# Redesigning an antibody Fv against a Nocardioides DUF3263 protein

The target is a DUF3263 domain-containing protein from Nocardioides: MEAITEGLTEFDREILELERQWWKYPAAKESAIRERWDISATRYYQLLNVLIDRPEALEYDPMLVRRLHRVRDARRDRRSQDRALST

The starting Fv, with its heavy chain (HC) and light chain (LC) each numbered sequentially: VH: EVQLVESGGGLVQPGGSLRLSCAASGFTSTNNRSTWVRQAPGKGLEWVSVILGAGQTNYADSVKGRFTISRHNSKNTLFLQMNSLRAEDTAVYYCARDLRDNDRFVWGQGTTVTVSS VL: DIQMTQSPSSLSASVGDRVTITCRASQSIGSFLNWYQQKPGKAPKLLIFAASSLQTGAPSRFSGSGSGTDFTLTISSLQPEDFATYYCQQTLDILRETFGQGTKLEIK

Backbone model:
Amino acid sequence: MEAITEGLTEFDREILELERQWWKYPAAKESAIRERWDISATRYYQLLNVLIDRPEALEYDPMLVRRLHRVRDARRDRRSQDRALST
Amino acid sequence: EVQLVESGGGLVQPGGSLRLSCAASGFTSTNNRSTWVRQAPGKGLEWVSVILGAGQTNYADSVKGRFTISRHNSKNTLFLQMNSLRAEDTAVYYCARDLRDNDRFVWGQGTTVTVSS
Amino acid sequence: DIQMTQSPSSLSASVGDRVTITCRASQSIGSFLNWYQQKPGKAPKLLIFAASSLQTGAPSRFSGSGSGTDFTLTISSLQPEDFATYYCQQTLDILRETFGQGTKLEIK
């Protein structure tokens, strides 16, 4: 059962709700973000990075926030492995 | 050049209603995120309301339930319907519209609302 | 909700002074902060966006710094036209982009 913490804004919760959805295509997610909030994907991910590093976000949805941290870490690791490959 | 012009301010009794308009020109789109901000005499800026590109709205607690923001995209006009007005609603009301560039907004020059018996 | 607190509420200074105004957010807002200048009877004018980026046309004596919760607007050498009220605004929460209460800068 999810609990609403007093540290999160309405916008914070809307971002986390959007992240709970399964997004098969990055372009579809970016279009939804633009349509809903009129912001760029770049701005959205900057907002998301600020949000998921707050203790209140982890308290609100620990499974989601931990998953989002893992996705961020995996992208960094993949970039490091890709850069090490010479072809 | 982009421009916003507010109108519809005036003198109204407590409990009355007013509808503010904000006409926009020079913008490449008509559904930009748009905001009302007010300033009571001698006081600071107070965020009042927002309407997003897809139509989602939000309000300051002090006006929620009494004010309604809306937009007519084909006329490029933003509105603020103000009902059940109180003396503390006396202010200059500014509209502001997002340029879609680093959270920069264009501001109008304001329209004055006076709520007094 | 994100509350923005400016300090000081008012400040007296002389032409040529270095002036520092601060803004504190009730939670981290990253660099999502704008600074505005407002003169009597006029709409606010953007000076700084994204915490530290100088708006086109704003004088280079204005600078912004900070991230997270603590932000500073600095005027390096105060000019007569700089006597105004200054506001910070958080832009992190696009559903409630709140302002600080303002800092009135007066001639000494």
């Amino acid at each position: 059962m999810e609990a609403i913490t007093e540290g999160l804004t309405e916008f914070d919760r809307e971002i986390l709700e959007l992240e709970r959805q399964w997004w098969k295509y990055p372009a579809a997610k970016e279009s939804a973000i633009r349509e809903r909030w009129d912001i760029s994907a770049t701005r959205y991910y900057q907002l998301l990075n600020v949000l998921i590093d707050r203790p209140e976000a982890l308290e609100y949805d620990p499974m989601l926030v931990r998953r989002l941290h893992r996705v961020r870490d995996a992208r960094r690791d993949r970039r490091s492995q890709d850069r090490a490959l010479s072809t | 050049e982009v421009q916003l012009v507010e109108s519809g301010g005036g003198l109204v009794q407590p409990g009355g209603s007013l509808r503010l308009s904000c006409a926009a020109s020079g913008f490449t789109s008509t559904n930009n995120r748009s905001t009302w901000v007010r300033q009571a005499p001698g006081k600071g800026l107070e965020w009042v309301s927002v309407i997003l590109g897809a139509g989602q709205t939000n309000y300051a607690d002090s006006v929620k339930g009494r004010f309604t923001i809306s937009r007519h995209n084909s006329k490029n006009t933003l509105f603020l319907q103000m009902n059940s007005l109180r003396a503390e609603d006396t202010a200059v009301y500014y509209c502001a519209r997002d340029l879609r560039d680093n959270d920069r907004f264009v501001w109008g020059q304001g329209t004055t609302v006076t709520v007094s018996s | 909700d994100i509350q923005m607190t400016q300090s000081p509420s008012s400040l007296s200074a002389s032409v040529g002074d270095r002036v520092t105004i601060t803004c504190r957010a009730s939670q981290s807002i990253g660099s999502f902060l704008n600074w505005y200048q407002q003169k009597p009877g006029k709409a606010p004018k953007l000076l700084i966006f994204a915490a530290s980026s100088l708006q086109t046309g704003a004088p280079s004596r204005f600078s912004g710094s900070g991230s997270g919760t603590d932000f500073t607007l600095t005027i390096s050498s105060l000019q007569p036209e700089d006597f105004a009220t200054y506001y910070c605004q958080q832009t992190l929460d696009i559903l409630r982009e709140t302002f600080g209460q303002g800092t009135k800068l007066e001639i000494k």

All structures and binding outcomes here are computed predictions, not measurements.

## Round 1

LC Ser28, in CDR-L1, only grazes target Val50. What does LC Ser28Leu do?

It ranks about level with the starting design, which remains the incumbent. The leucine rests against target Arg54, but this contact apparently adds little.

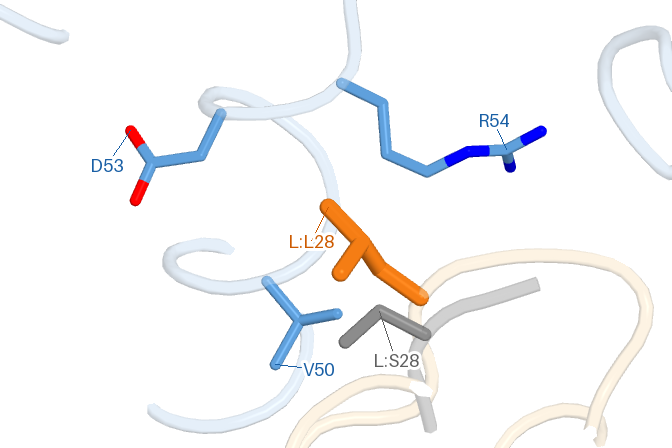
LC Ser28Leu, with the old side chain in gray, the new in orange, and target Val50, Asp53 and Arg54 in blue. Throughout, dashed lines are the polar contacts of just the one model drawn; some don't hold up in repeat predictions, and the text doesn't count them.

## Round 2

LC Asp93, in CDR-L3, lies against target Thr9. How does LC Asp93Glu fare?

It scores far below the incumbent and is dropped. The variant cannot be placed reliably on the target. Since the charge is unchanged, the loop may depend on aspartate's shorter shape.

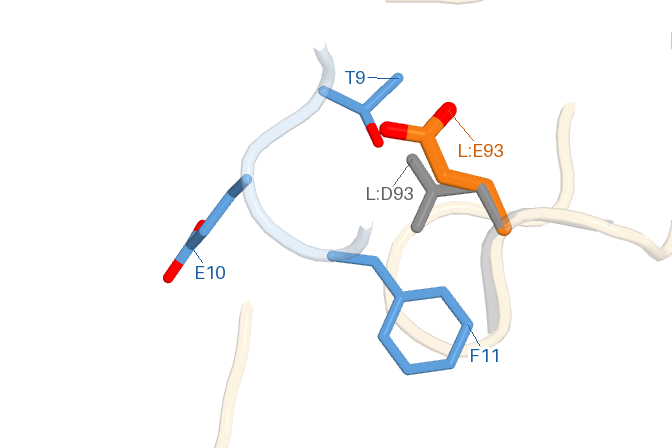
LC Asp93Glu overlaid on the incumbent's pose, near target Thr9, Glu10 and Phe11.

## Round 3

LC Leu95, in CDR-L3, contacts Glu10 and Phe11 on a target helix. What follows from LC Leu95Phe?

The variant ranks worse, so leucine stays. No dependable binding pose emerges, perhaps because the larger ring is hard to accommodate in this design.

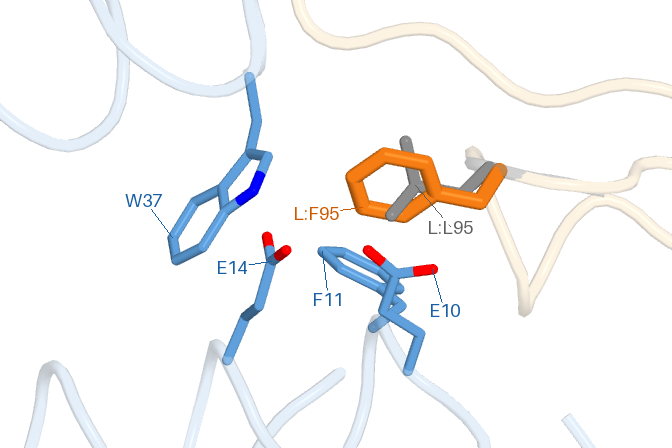
LC Leu95Phe with target Glu10, Phe11, Glu14 and Trp37.

## Round 4

HC Asn58, in CDR-H2, hardly reaches target Glu10. Where does HC Asn58Tyr rank?

It ranks far better and becomes the incumbent. The tyrosine lies against target Glu10 and Glu14 and hydrogen-bonds to the latter, while HC Gln56 trades its own bond to Glu14 for contact with target Arg36. The long ring with its polar tip probably spans a gap that asparagine cannot.

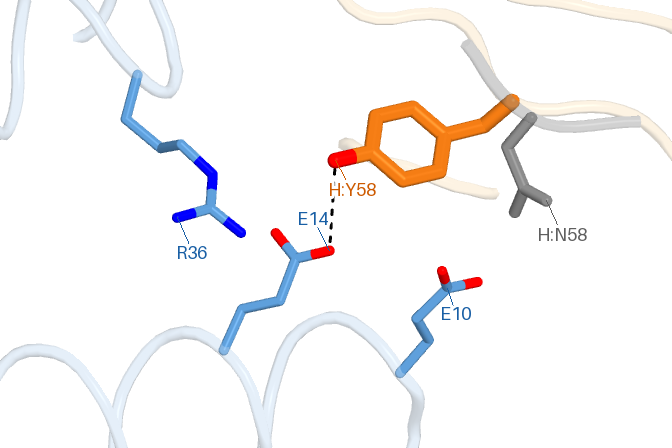
HC Asn58Tyr with target Glu10, Glu14 and Arg36.

## Round 5

With HC Tyr58 in place, LC Leu95 still touches target Glu10 and Phe11. How does LC Leu95Phe do in this setting?

It scores below the incumbent and is set aside. The ring keeps those contacts and reaches target Glu14 and Trp37, but HC Tyr58 loses target Glu10, HC Gln56 loses target Arg36, and LC Gln27 loses its hydrogen bond to target Arg54. These losses may outweigh the added packing.

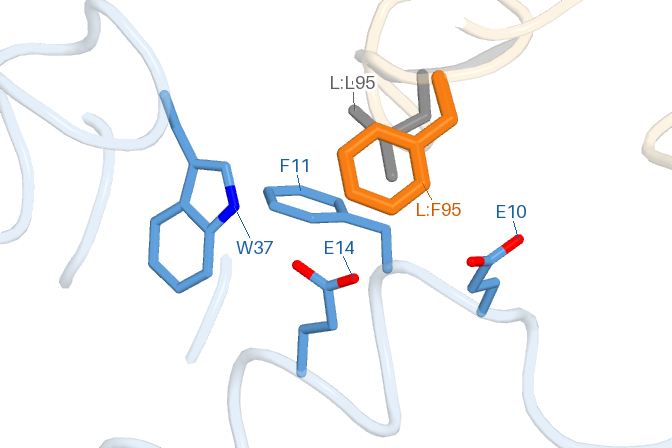
LC Leu95Phe beside target Glu10, Phe11, Glu14 and Trp37.

## Round 6

HC Leu52, in CDR-H2, sits against target Trp37. What is the effect of HC Leu52Phe?

The variant scores above the incumbent and replaces it. Phenylalanine still meets target Trp37, and HC Gly53 gains a backbone hydrogen bond to target Asp38. HC Asp101 now touches target Ile39 and hydrogen-bonds to the backbone of target Ser40. Pairing aromatic rings may seat the heavy chain more snugly along this target loop.

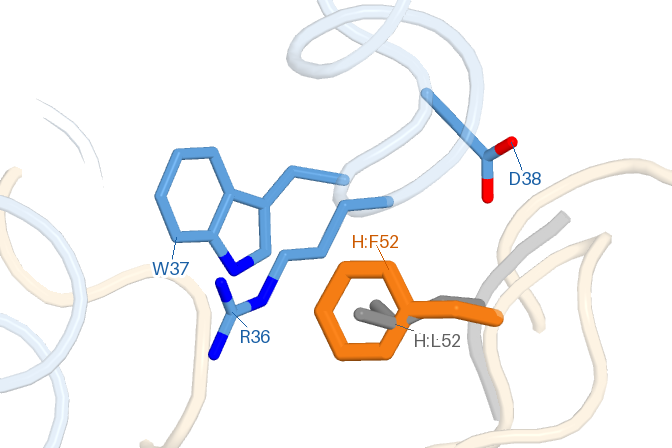
HC Leu52Phe with target Arg36, Trp37 and Asp38.

## Round 7

HC Asp98, in CDR-H3, has no lasting contact with the target. Does HC Asp98Glu change the ranking?

It ranks about the same, and aspartate is retained. Glutamate forms a salt bridge with target Arg43, but LC Thr91 loses its backbone hydrogen bond to that arginine, so gain and loss may cancel.

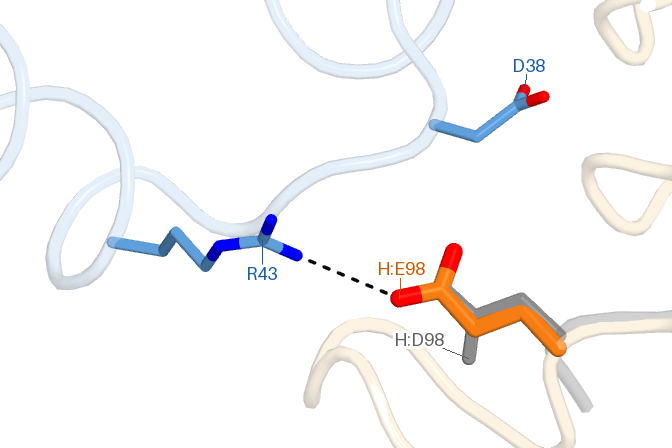
HC Asp98Glu with target Asp38 and Arg43.

## Round 8

In CDR-H3, HC Asp101 engages target Arg34, Ile39 and Ser40, HC Asn102 brushes target Arg43, and HC Asp103 forms a salt bridge with it. LC Ile94 contacts target Phe11, Trp37 and Ile39. What comes of HC Asp101His + HC Asn102Gln + HC Asp103Trp + LC Ile94Met?

The set ranks far worse and is discarded. HC His101 meets target Asp38, HC Gln102 stays marginal, and HC Trp103 covers target Ile39 and Arg43. The replaced aspartates' salt bridges to target Arg34 and Arg43 are gone, and LC Met94 misses target Trp37. Any of these changes could contribute.

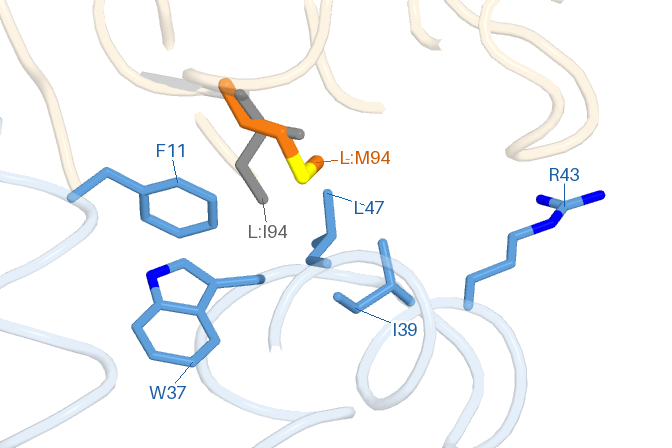
LC Ile94Met with target Phe11, Trp37 and Ile39.

## Round 9

LC Gly30, in CDR-L1, skims target Val50. How does LC Gly30Asn compare?

It scores below the incumbent, so glycine stays. Asparagine makes fuller contact with target Val50, which does not explain the decline. The loop may need glycine's backbone freedom.

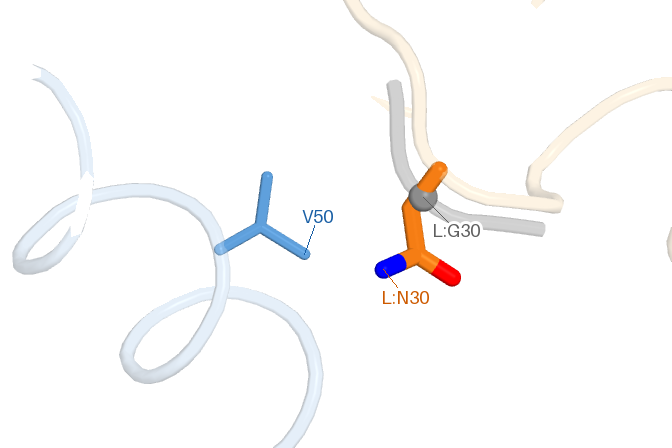
LC Gly30Asn with target Val50.

## Round 10

HC Ala54 touches target Glu35, HC Asp103 pairs with target Arg43, LC Gly30 grazes target Val50, and LC Ile94 meets target Phe11, Trp37 and Ile39. What happens with HC Ala54Val + HC Asp103Arg + LC Gly30Leu + LC Ile94Met?

The combination scores far below the incumbent and is not kept. Its pose is too uncertain to assign contacts. Repulsion between HC Arg103 and target Arg43 is plausible, but no single substitution can be blamed.

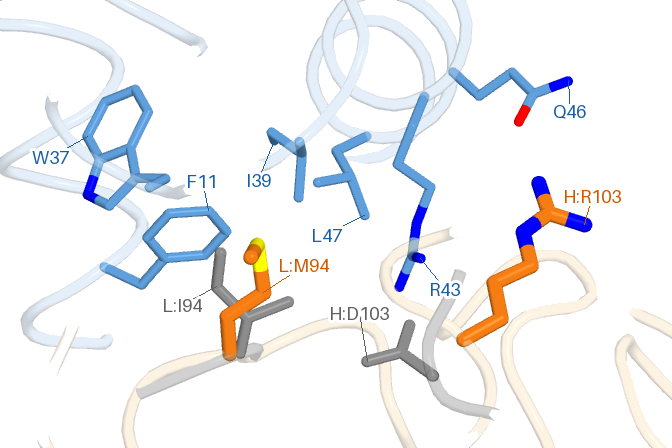
LC Ile94Met + HC Asp103Arg overlaid on the incumbent's pose, near target Phe11, Trp37, Ile39 and Arg43.

## Round 11

HC Arg33 and HC Gly53 contact target Asp38, HC Tyr58 meets target Glu10 and Glu14, and HC Asp103 pairs with target Arg43. Where does HC Arg33Lys + HC Gly53Asp + HC Tyr58Arg + HC Asp103Phe land?

It scores roughly level, leaving the incumbent in place. HC Arg58 forms salt bridges with both target glutamates, and HC Phe103 leans on target Arg43. HC Lys33 and Asp53 make backbone hydrogen bonds to target Asp38, though Asp53 also brings a like charge close. That repulsion, and HC Asp101 losing target Ile39 and Ser40, may offset the gains.

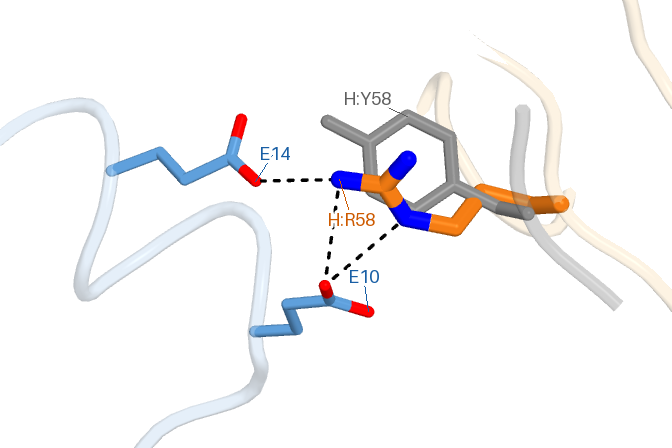
HC Tyr58Arg with target Glu10 and Glu14.

## Round 12

HC Arg33 and HC Gly53 meet target Asp38, LC Ile29 brushes target Val50, and LC Phe32 lies across target Arg43, Gln46, Leu47 and Val50. How does HC Arg33Tyr + HC Gly53Ala + LC Ile29Glu + LC Phe32Gly fare?

This variant ranks far worse and is dropped. It has no trustworthy pose. Removing the LC Phe32 ring from the target helix is a likely cost, although its effect is not isolated.

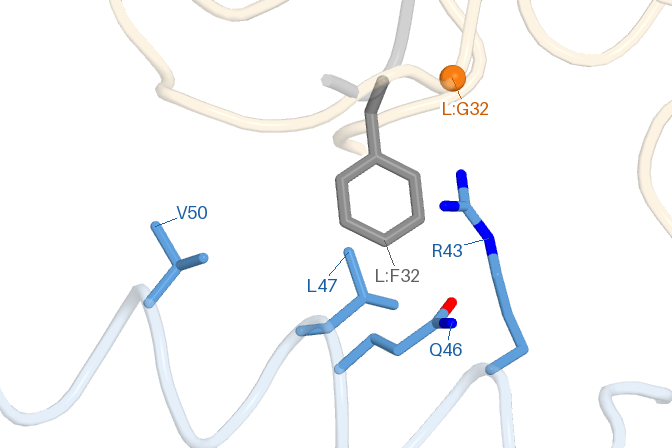
LC Phe32Gly with target Arg43, Gln46, Leu47 and Val50.

## Round 13

LC Asp93 now only lightly touches target Thr9 and Phe11. What does LC Asp93Lys do?

It scores far below the incumbent, which stands. The pose is again unreliable. Glutamate and lysine are opposite in charge but both longer than aspartate, suggesting that size or loop geometry matters here.

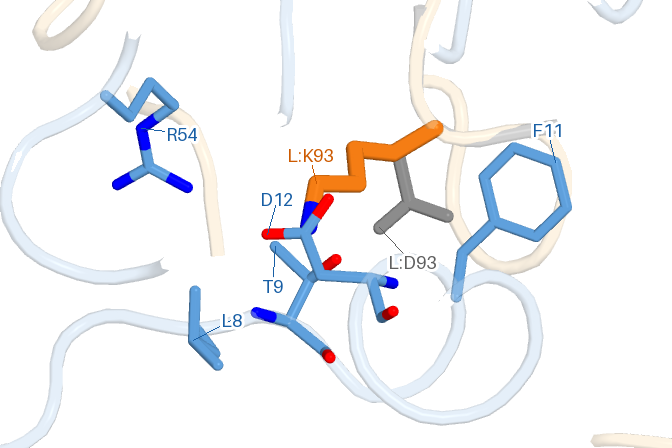
LC Asp93Lys overlaid on the incumbent's pose, near target Thr9, Phe11, Asp12 and Arg54.

## Round 14

HC Ala54 touches target Glu35, and HC Asp101 engages target Arg34, Ile39 and Ser40. LC Ile29 skims target Val50, and LC Thr91 makes a backbone hydrogen bond to target Arg43. What results from HC Ala54Lys + HC Asp101Ala + LC Ile29Tyr + LC Thr91Trp?

Together they rank far worse, and none is kept. HC Lys54 scarcely reaches target Glu35, HC Ala101 and LC Tyr29 hold no stable contact, and LC Trp91 rests on target Arg43 without the hydrogen bond. Lost polar interactions probably contribute.

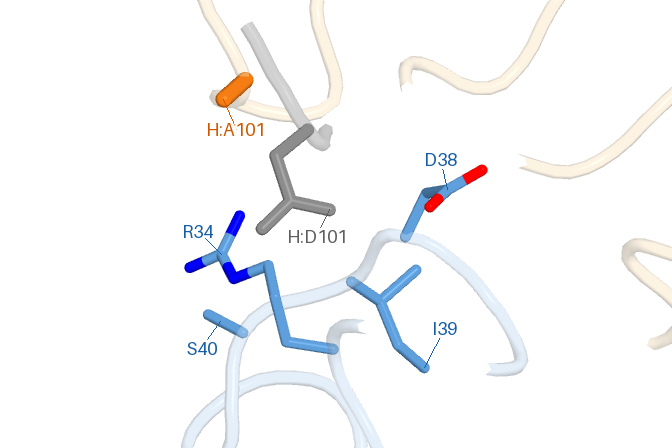
HC Asp101Ala with target Arg34, Asp38, Ile39 and Ser40.

## Round 15

LC Ile94, in CDR-L3, sits among target Phe11, Trp37 and Ile39. How does LC Ile94Leu compare?

The two designs rank about equally, and isoleucine stays. Leucine keeps target Phe11 and Ile39 while exchanging Trp37 for Leu47, apparently an even trade within this hydrophobic patch.

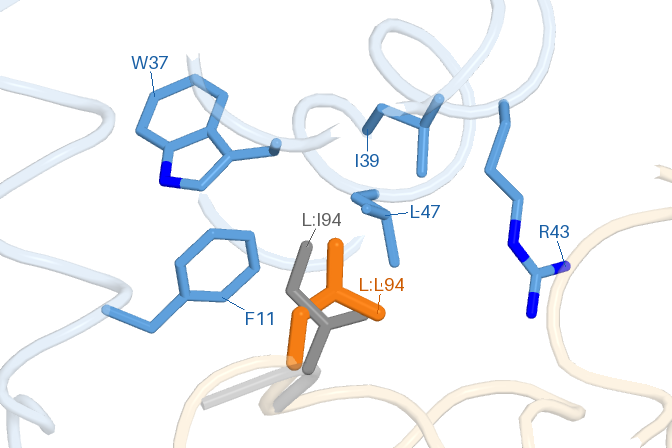
LC Ile94Leu with target Phe11, Trp37, Ile39 and Leu47.

## Round 16

HC Ser34, in CDR-H1, has no stable target contact, and HC Asp103 pairs with target Arg43. LC Leu92 touches target Leu47 and Val50, and LC Leu95 touches target Glu10 and Phe11. What comes of HC Ser34Met + HC Asp103Ala + LC Leu92Val + LC Leu95Phe?

The set ranks better and becomes the incumbent. LC Phe95 adds target Glu14 and Trp37, LC Val92 keeps only target Leu47, and HC Met34 makes no lasting contact. HC Ala103 merely grazes target Arg43, which now forms salt bridges with HC Asp98 and LC Glu97. HC Tyr58 and Asp101 lose their hydrogen bonds. Because LC Leu95Phe alone ranks worse, its companions or the earlier HC Leu52Phe may help accommodate the ring, but the credit cannot be divided.

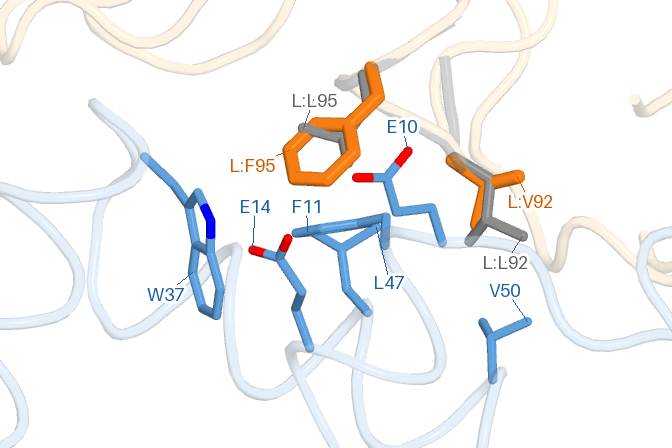
LC Leu95Phe + LC Leu92Val with target Glu10, Phe11, Glu14, Trp37, Leu47 and Val50.

## What the target wants

The best design carries HC Ser34Met + HC Leu52Phe + HC Asn58Tyr + HC Asp103Ala + LC Leu92Val + LC Leu95Phe. It ranks far better than the start, and its interface is predicted with confidence.

Its sequence: VH: EVQLVESGGGLVQPGGSLRLSCAASGFTSTNNRMTWVRQAPGKGLEWVSVIFGAGQTYYADSVKGRFTISRHNSKNTLFLQMNSLRAEDTAVYYCARDLRDNARFVWGQGTTVTVSS VL: DIQMTQSPSSLSASVGDRVTITCRASQSIGSFLNWYQQKPGKAPKLLIFAASSLQTGAPSRFSGSGSGTDFTLTISSLQPEDFATYYCQQTVDIFRETFGQGTKLEIK

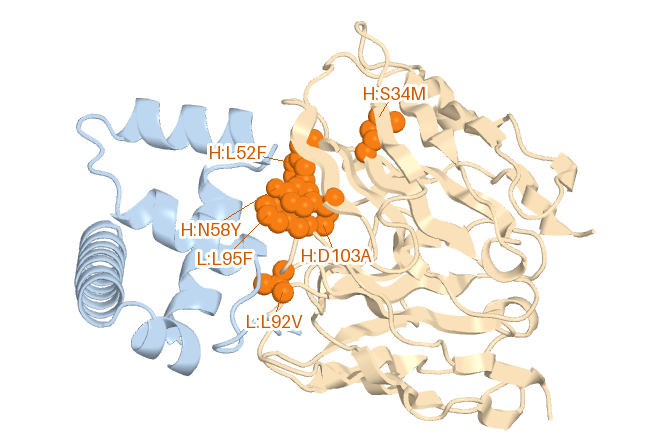
The whole final complex, with the target pale blue, the binder pale orange, and side chains that differ from the start as orange spheres.

The predictions most clearly favor aromatic side chains in CDR-H2: tyrosine at HC 58, facing target Glu10 and Glu14, and phenylalanine at HC 52, against target Trp37. They also favor hydrophobic cover from the light chain, with isoleucine or leucine at LC 94 by target Phe11 and Ile39, and LC Phe32 along target Gln46, Leu47 and Val50.

The favored polar contacts are backbone hydrogen bonds from HC 33 and 53 to target Asp38, aspartate at HC 101 beside the same loop, and acidic partners for target Arg43. Those partners can be HC Asp98 and LC Glu97 instead of HC Asp103.

The predictions disfavor longer charged residues at LC 93, asparagine in place of LC Gly30, and LC Leu95Phe as a lone substitution. Removing LC Phe32, replacing HC Asp101 and placing methionine at LC 94 also look risky, though that evidence comes only from combined substitutions.